The surface this binder covers is a helical face of a YdcH family protein from Roseobacteraceae. Charged side chains lie at one end of the patch, followed by a tyrosine, alanines and a leucine that offer a more hydrophobic surface. The binder is a nanobody, a single antibody domain with three variable loops, CDR1 to CDR3.

Target sequence: MTTMPARLRTGLPSKVAQLRRRRQQLAEQINTELRRPAPCGVALKRLKRQRLRLKDQIAYYSALLANSERSRKPVSAS

Starting nanobody: QVQLQESGGGLVQPGGSLRLSCAASGTTSSIGAMGWYRQAPGKERELVASILSDGEAKYAESVEGRFTISRDNVKNTLYLQMNSLKPEDTAMYYCRDLTRNSWGQGTQVTVSS

Residues are numbered sequentially along each chain, not by an antibody scheme. All structures are computed, and each change in binding reflects how a prediction model rates the interface, not a measurement.

At the start, the binder's Ala33 and Leu52 rest against target Asp56, to which its Ser53 hydrogen-bonds. Binder Asp54 and Glu56 form salt bridges with target Arg53, while binder Ser50, Lys58 and Leu98 gather around target Tyr60. Each variant is made from the best design so far, called the reference, and compared with it.

The first variant combines Ala33Asn in CDR1 with Thr99Trp in CDR3, and it underperforms in silico. In the reference, Ala33 sits against target Asp56 and Thr99 only grazes target Lys55 and Ala59. The variant has no reliable placement on the target. Both new side chains are larger, so crowding is possible, but neither can be singled out.

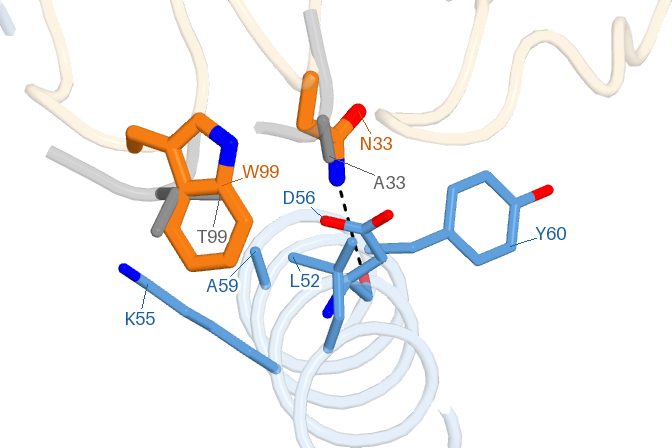
Thr99Trp and Ala33Asn near target Lys55, Asp56 and Ala59, with old side chains in gray, new ones in orange and target residues in blue. Throughout, dashed lines are the polar contacts of just the one model drawn; the text goes by what most predictions agree on, which may be fewer bonds.

With Ala33Ser in CDR1 and Ser53His in CDR2, predicted binding is reduced. Both original residues meet target Asp56, Ser53 through hydrogen bonds from its backbone and side chain. A histidine ring may not reproduce the geometry of that small hydroxyl, though the modelled complex is too uncertain to show it.

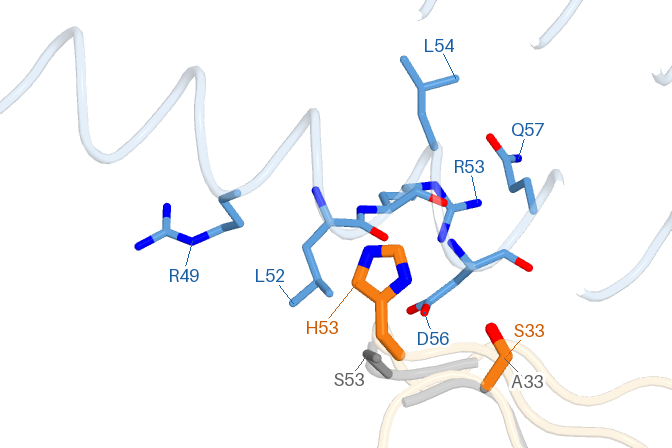
Ser53His and Ala33Ser, laid onto the reference pose, beside target Leu52, Arg53 and Asp56.

Ser50Asn, Asp54Pro and Glu56Ile in CDR2 come together with Arg96Lys in CDR3, and predicted affinity falls. In the reference, Ser50 touches target Tyr60 and Arg96 brushes target Ala63. No dependable arrangement emerges for the variant. Proline and isoleucine cannot supply the two salt bridges to target Arg53, which is one plausible cost.

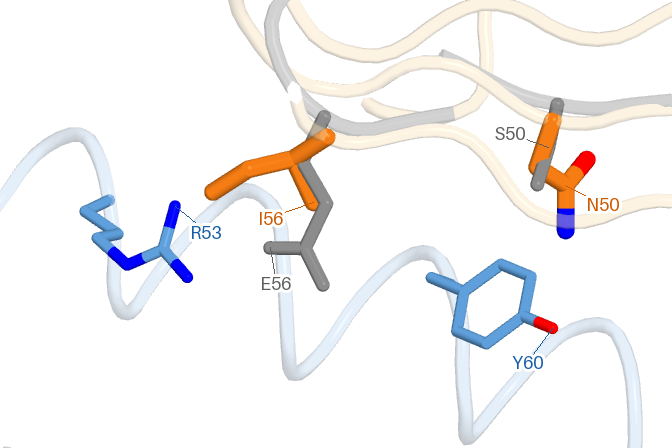
Ser50Asn and Glu56Ile, superimposed on the reference pose, with target Arg53 and Tyr60.

Pairing Ala33Lys with Lys58Met in CDR2 reduces predicted binding. The original residues lie against target Asp56 and Tyr60, respectively, and their successors cannot be located with confidence. A lysine facing an aspartate looks attractive, but a long side chain may not fit where a methyl group sat.

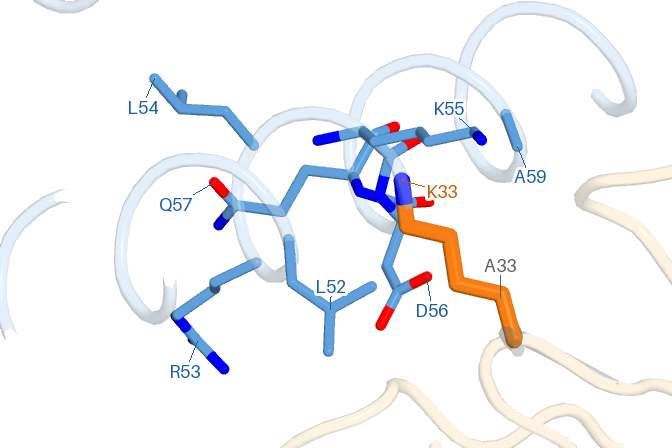
Ala33Lys, laid onto the reference pose, near target Lys55, Asp56 and Gln57.

Ala33Val, on its own, outperforms the reference in silico. Valine keeps the contact with target Asp56 while adding a little nonpolar bulk. The binder shifts, so that its Leu98 reaches target Ala63 and its framework Glu44 loses a hydrogen bond to target Ser71. The extra packing appears to outweigh that loss, and this variant becomes the reference.

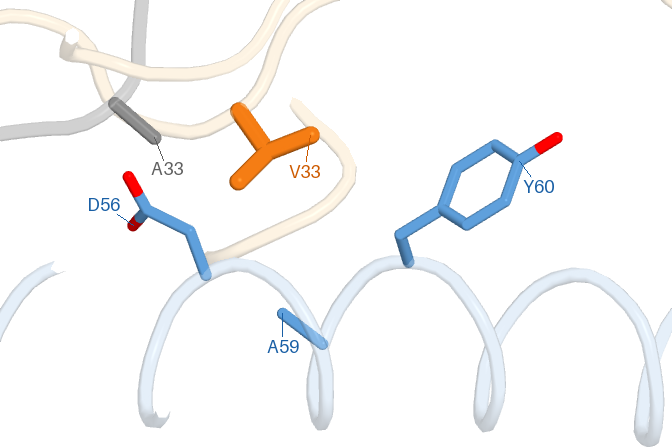
Ala33Val with target Asp56, Ala59 and Tyr60.

When Glu56Arg in CDR2 is joined by Arg96Gly in CDR3, predicted affinity falls. The first replacement puts a positive charge where an acid paired with target Arg53, and the second removes a side chain that skimmed target Ala63. Charge repulsion and a looser loop are both reasonable suspects, but there is no trustworthy pose to check them against.

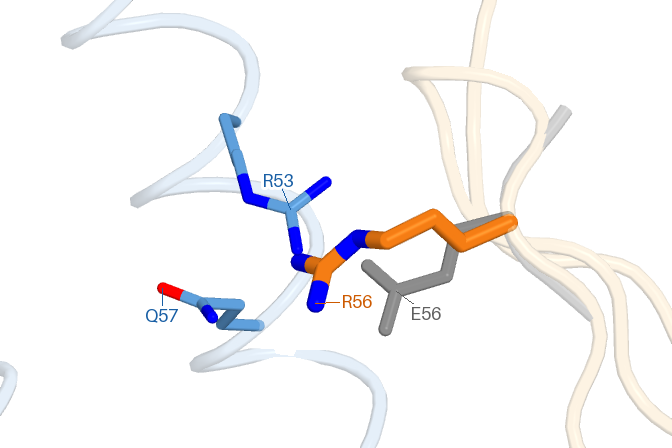
Glu56Arg, overlaid on the reference pose, with target Arg53 and Gln57.

The next variant carries Ser30Gly and Ile31Leu in CDR1 with Glu56Leu and Lys58Trp in CDR2, and predicted binding is improved. Neither CDR1 position has a steady target contact before or after. Leu56 gives up the salt bridge but still lies against target Arg53, and also meets Thr2 and Met4 near the target's N-terminus. Trp58 leaves behind the lysine's contact with target Tyr60 and covers target Met4, Pro5 and Ala6.

As the binder resettles, Val33 touches target Tyr60 and Ser50 hydrogen-bonds to it. Broader hydrophobic contact is a likely explanation, although no single replacement can take the credit. All four are carried forward.

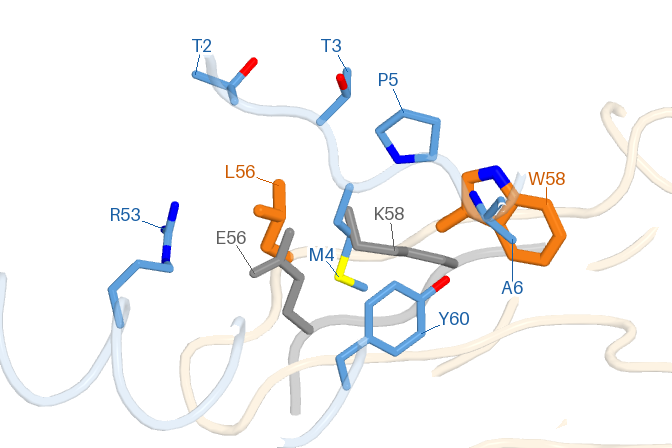
Lys58Trp and Glu56Leu among target Thr2, Met4, Pro5, Ala6, Arg53 and Tyr60.

Val33Ala, a return to the starting residue, is combined with Asn101Asp in CDR3, and predicted affinity rises. Alanine touches target Asp56 and Tyr60 as valine did, and position 101 has no consistent contact in either form. The pose moves again: framework Leu47 meets target Asn67, and binder Leu52 and Leu56 close against target Tyr60. Ser50 loses its hydrogen bond to that tyrosine, and Ser53 loses both of its bonds to target Asp56.

Packing again seems to compensate for lost hydrogen bonds. Because two replacements arrive together, the result does not show that alanine is better than valine. Both enter the reference.

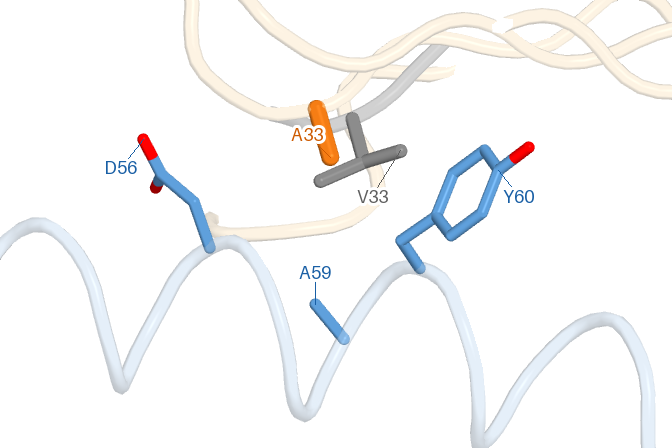
Val33Ala beside target Asp56, Ala59 and Tyr60.

With Leu98Ala alone, in CDR3, predicted affinity falls sharply. Leu98 spans target Ala59 and Ala63, one helical turn apart, and without it the binder finds no convincing position. Alanines leave a shallow nonpolar patch on a helix, and the binder probably needs the reach of leucine to fill it.

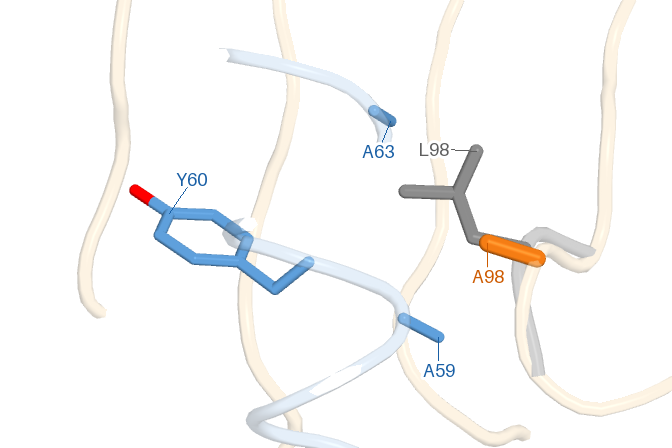
Leu98Ala, laid onto the reference pose, opposite target Ala59, Tyr60 and Ala63.

A variant with Gly30Lys in CDR1 and Trp58Phe in CDR2 underperforms by a wide margin in silico. In the current reference, Gly30 has no steady partner, whereas Trp58 lies against target Met4, Arg9 and Leu64. A smaller ring may be unable to bridge those residues. The variant's pose is uncertain, however, and the lysine could also disturb CDR1.

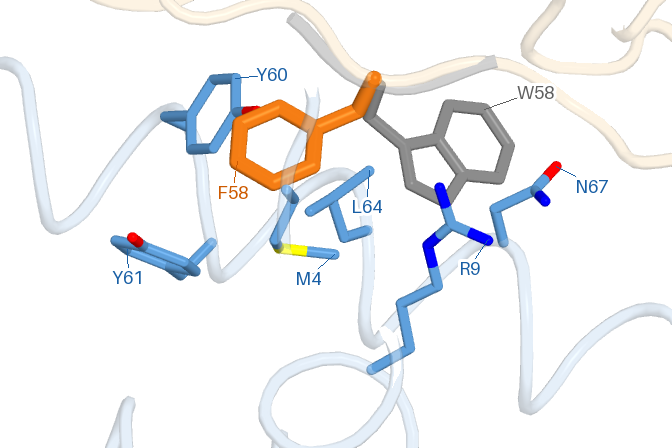
Trp58Phe, superimposed on the reference pose, with target Met4, Arg9 and Leu64.

Leu52Tyr and Ser53Asn, neighbours in CDR2, together reduce predicted binding. Tyr52 keeps the contacts with target Asp56 and Tyr60 and adds Gln57, while Asn53 hydrogen-bonds to the Asp56 that serine only grazed. Binder Leu56 trades its packing against target Tyr60 for a backbone hydrogen bond, and Leu98 gains contact with that ring. The lost packing may matter, but with so much gained, the contacts do not readily explain the result.

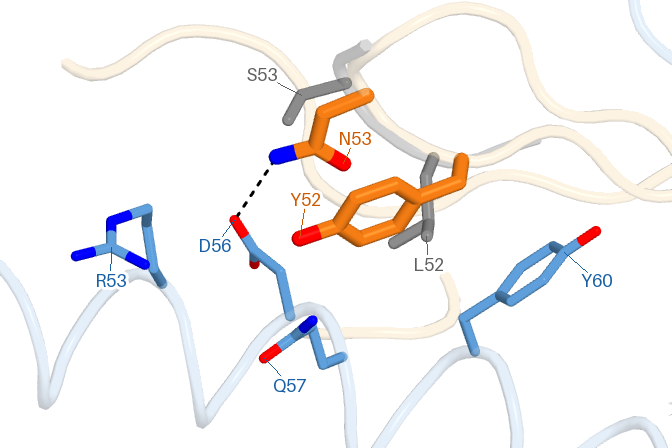
Leu52Tyr and Ser53Asn with target Arg53, Asp56, Gln57 and Tyr60.

For Leu52Phe with Ala57Met, both in CDR2, predicted binding is greatly reduced. In the reference, binder Leu52 fits against target Asp56 and Tyr60, and Ala57 makes backbone-to-backbone hydrogen bonds with target Thr2 and Met4. The new contacts cannot be assigned reliably. Both aromatic replacements at binder position 52 accompany a decline, which suggests that leucine fits better, though neither is tested alone.

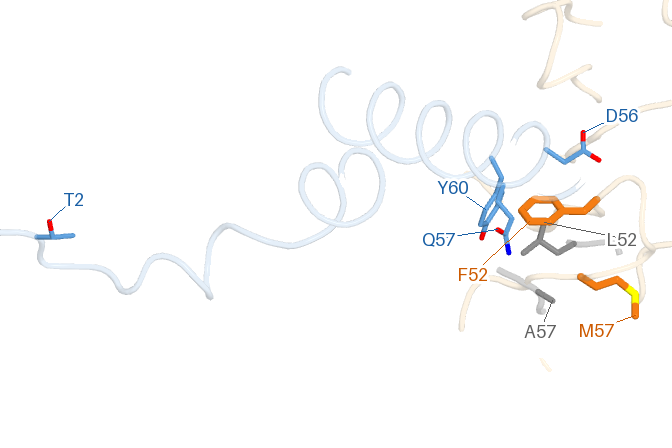
Leu52Phe and Ala57Met near target Thr2, Asp56, Gln57 and Tyr60.

Ala33Glu in CDR1 accompanies Ser53Gly, Trp58Arg and Tyr59Arg in CDR2, and predicted affinity drops steeply. The variant puts an acid where alanine touched target Asp56 and removes the serine beside that aspartate. It also swaps two aromatic rings, one against target Met4, Arg9 and Leu64 and the other against Thr3, for positive charges. No credible pose results, and repulsion and lost packing could both contribute.

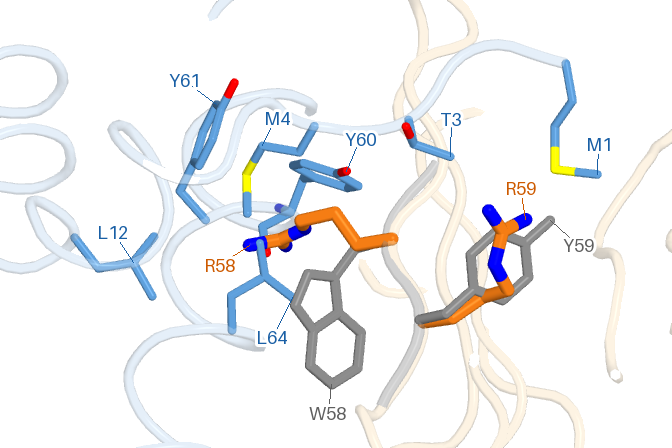
Trp58Arg and Tyr59Arg, overlaid on the reference pose, with target Thr3, Met4, Tyr60 and Leu64.

Gly32Thr in CDR1 and Ala57Tyr in CDR2 leave predicted binding essentially unchanged. Position 32 just brushes target Asp56 either way. Tyr57 exchanges the backbone bonds to target Thr2 and Met4 for a hydrogen bond to the Met1 backbone and packing against Met1 and Thr2. Binder Thr99 also gains contact with target Asp56. This looks like an even trade, and the reference stays as it is.

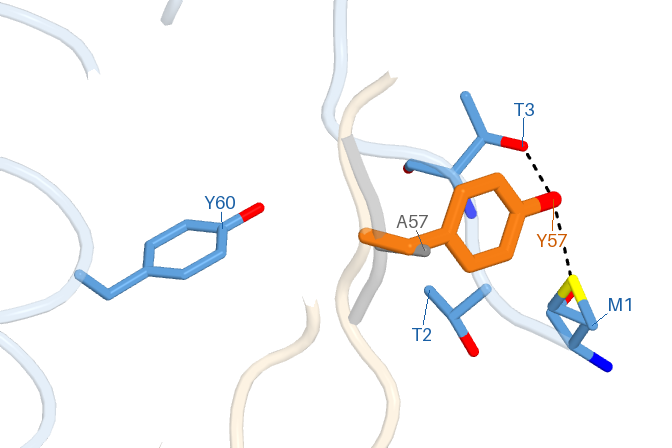
Ala57Tyr with target Met1, Thr2, Thr3 and Tyr60.

With Ser53Tyr and Tyr59Thr in CDR2, the design outperforms the reference in silico. Where serine scarcely reached target Asp56, Tyr53 lies against both Arg53 and Asp56 of the target. Thr59 gives up the contact with target Thr3. An aromatic ring can pack along the carbon portions of charged side chains, so the gain on the helix plausibly exceeds the loss at the N-terminus. Both replacements are kept.

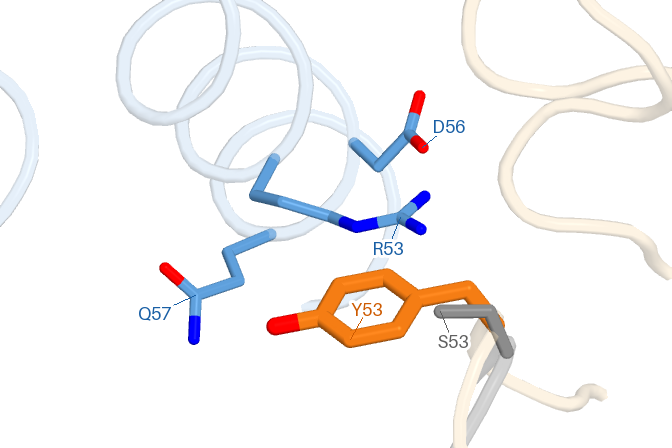
Ser53Tyr beside target Arg53, Asp56 and Gln57.

Gly32Asp in CDR1 together with Tyr53Pro in CDR2 strongly reduces predicted binding. Neither new residue holds a target contact, so glycine's light touch on target Asp56 and tyrosine's packing on target Arg53 and Asp56 disappear. The binder shifts, and its Leu56 comes away from target Tyr60. Proline may distort the loop, and the new acid may be repelled by target Asp56.

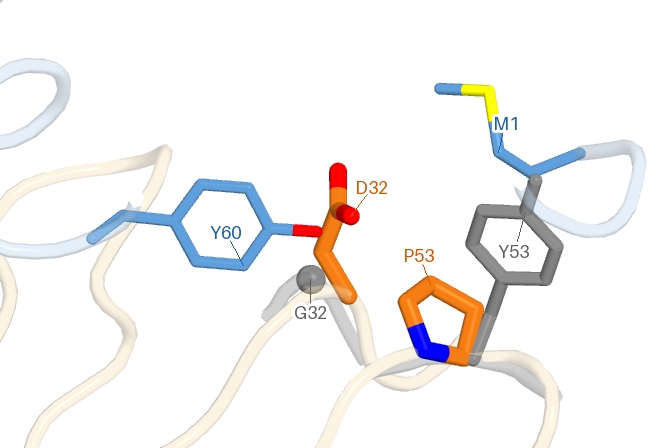
Tyr53Pro and Gly32Asp, with the reference binder laid onto the new pose, and target Met1 and Tyr60.

With Ser50Asn and Tyr53Arg in CDR2, predicted affinity stays about level. Asn50 retains serine's contact with target Tyr60, hydrogen-bonds to its backbone and reaches target Leu64. The new arginine replaces the tyrosine's packing with a salt bridge to target Asp56. These interactions seem to be worth about as much as the old ones, and the pair is not adopted.

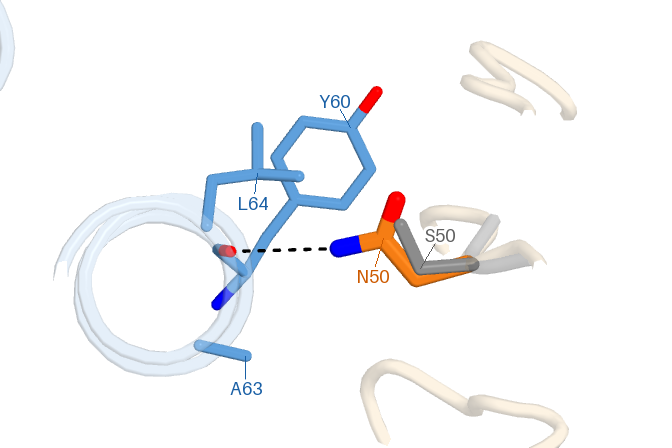
Ser50Asn with target Tyr60, Ala63 and Leu64.

The best design overall is therefore the reference formed by adding Ser53Tyr and Tyr59Thr. It differs from the start by Ser30Gly, Ile31Leu, Ser53Tyr, Glu56Leu, Lys58Trp, Tyr59Thr and Asn101Asp. Its predicted binding is greatly improved over the starting nanobody, and its interface is modelled with confidence.

Final nanobody: QVQLQESGGGLVQPGGSLRLSCAASGTTSGLGAMGWYRQAPGKERELVASILYDGLAWTAESVEGRFTISRDNVKNTLYLQMNSLKPEDTAMYYCRDLTRDSWGQGTQVTVSS

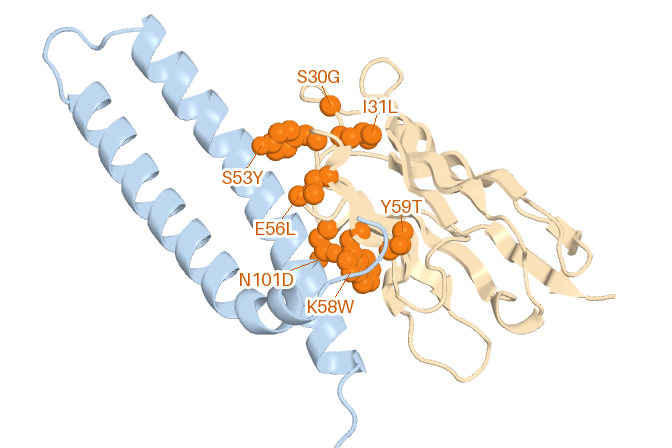
The whole final complex, with the target in pale blue, the binder in pale orange and the side chains that differ from the start as orange spheres.

Against this target, the predictions favor a largely hydrophobic surface fitted around Tyr60 and Asp56 of the helix. Binder Ala33, Ser50, Leu52 and Leu56 surround the tyrosine. Leu98 covers target Ala59 and Ala63, and it has the most direct support, since shortening it alone is very costly. Trp58 on target Leu64 and framework Leu47 on target Ala63 and Asn67 extend the patch. At the charged end, Tyr53 lies on target Arg53 and Asp56, while Thr99 touches target Lys55 and hydrogen-bonds to Asp56.

The favored pattern is a small nonpolar side chain at binder position 33, leucines at 52, 56 and 98, and a large aromatic at 58. Position 53 does well with tyrosine, or with arginine when Asn50 accompanies it. The predictions disfavor trimming Leu98 and, less certainly because these replacements come in groups, polar or charged residues at 33, aromatics at 52, proline at 53, and phenylalanine or arginine in place of Trp58. With the same caution, they argue against placing an acid beside target Asp56, or a positive charge at binder position 56 facing target Arg53.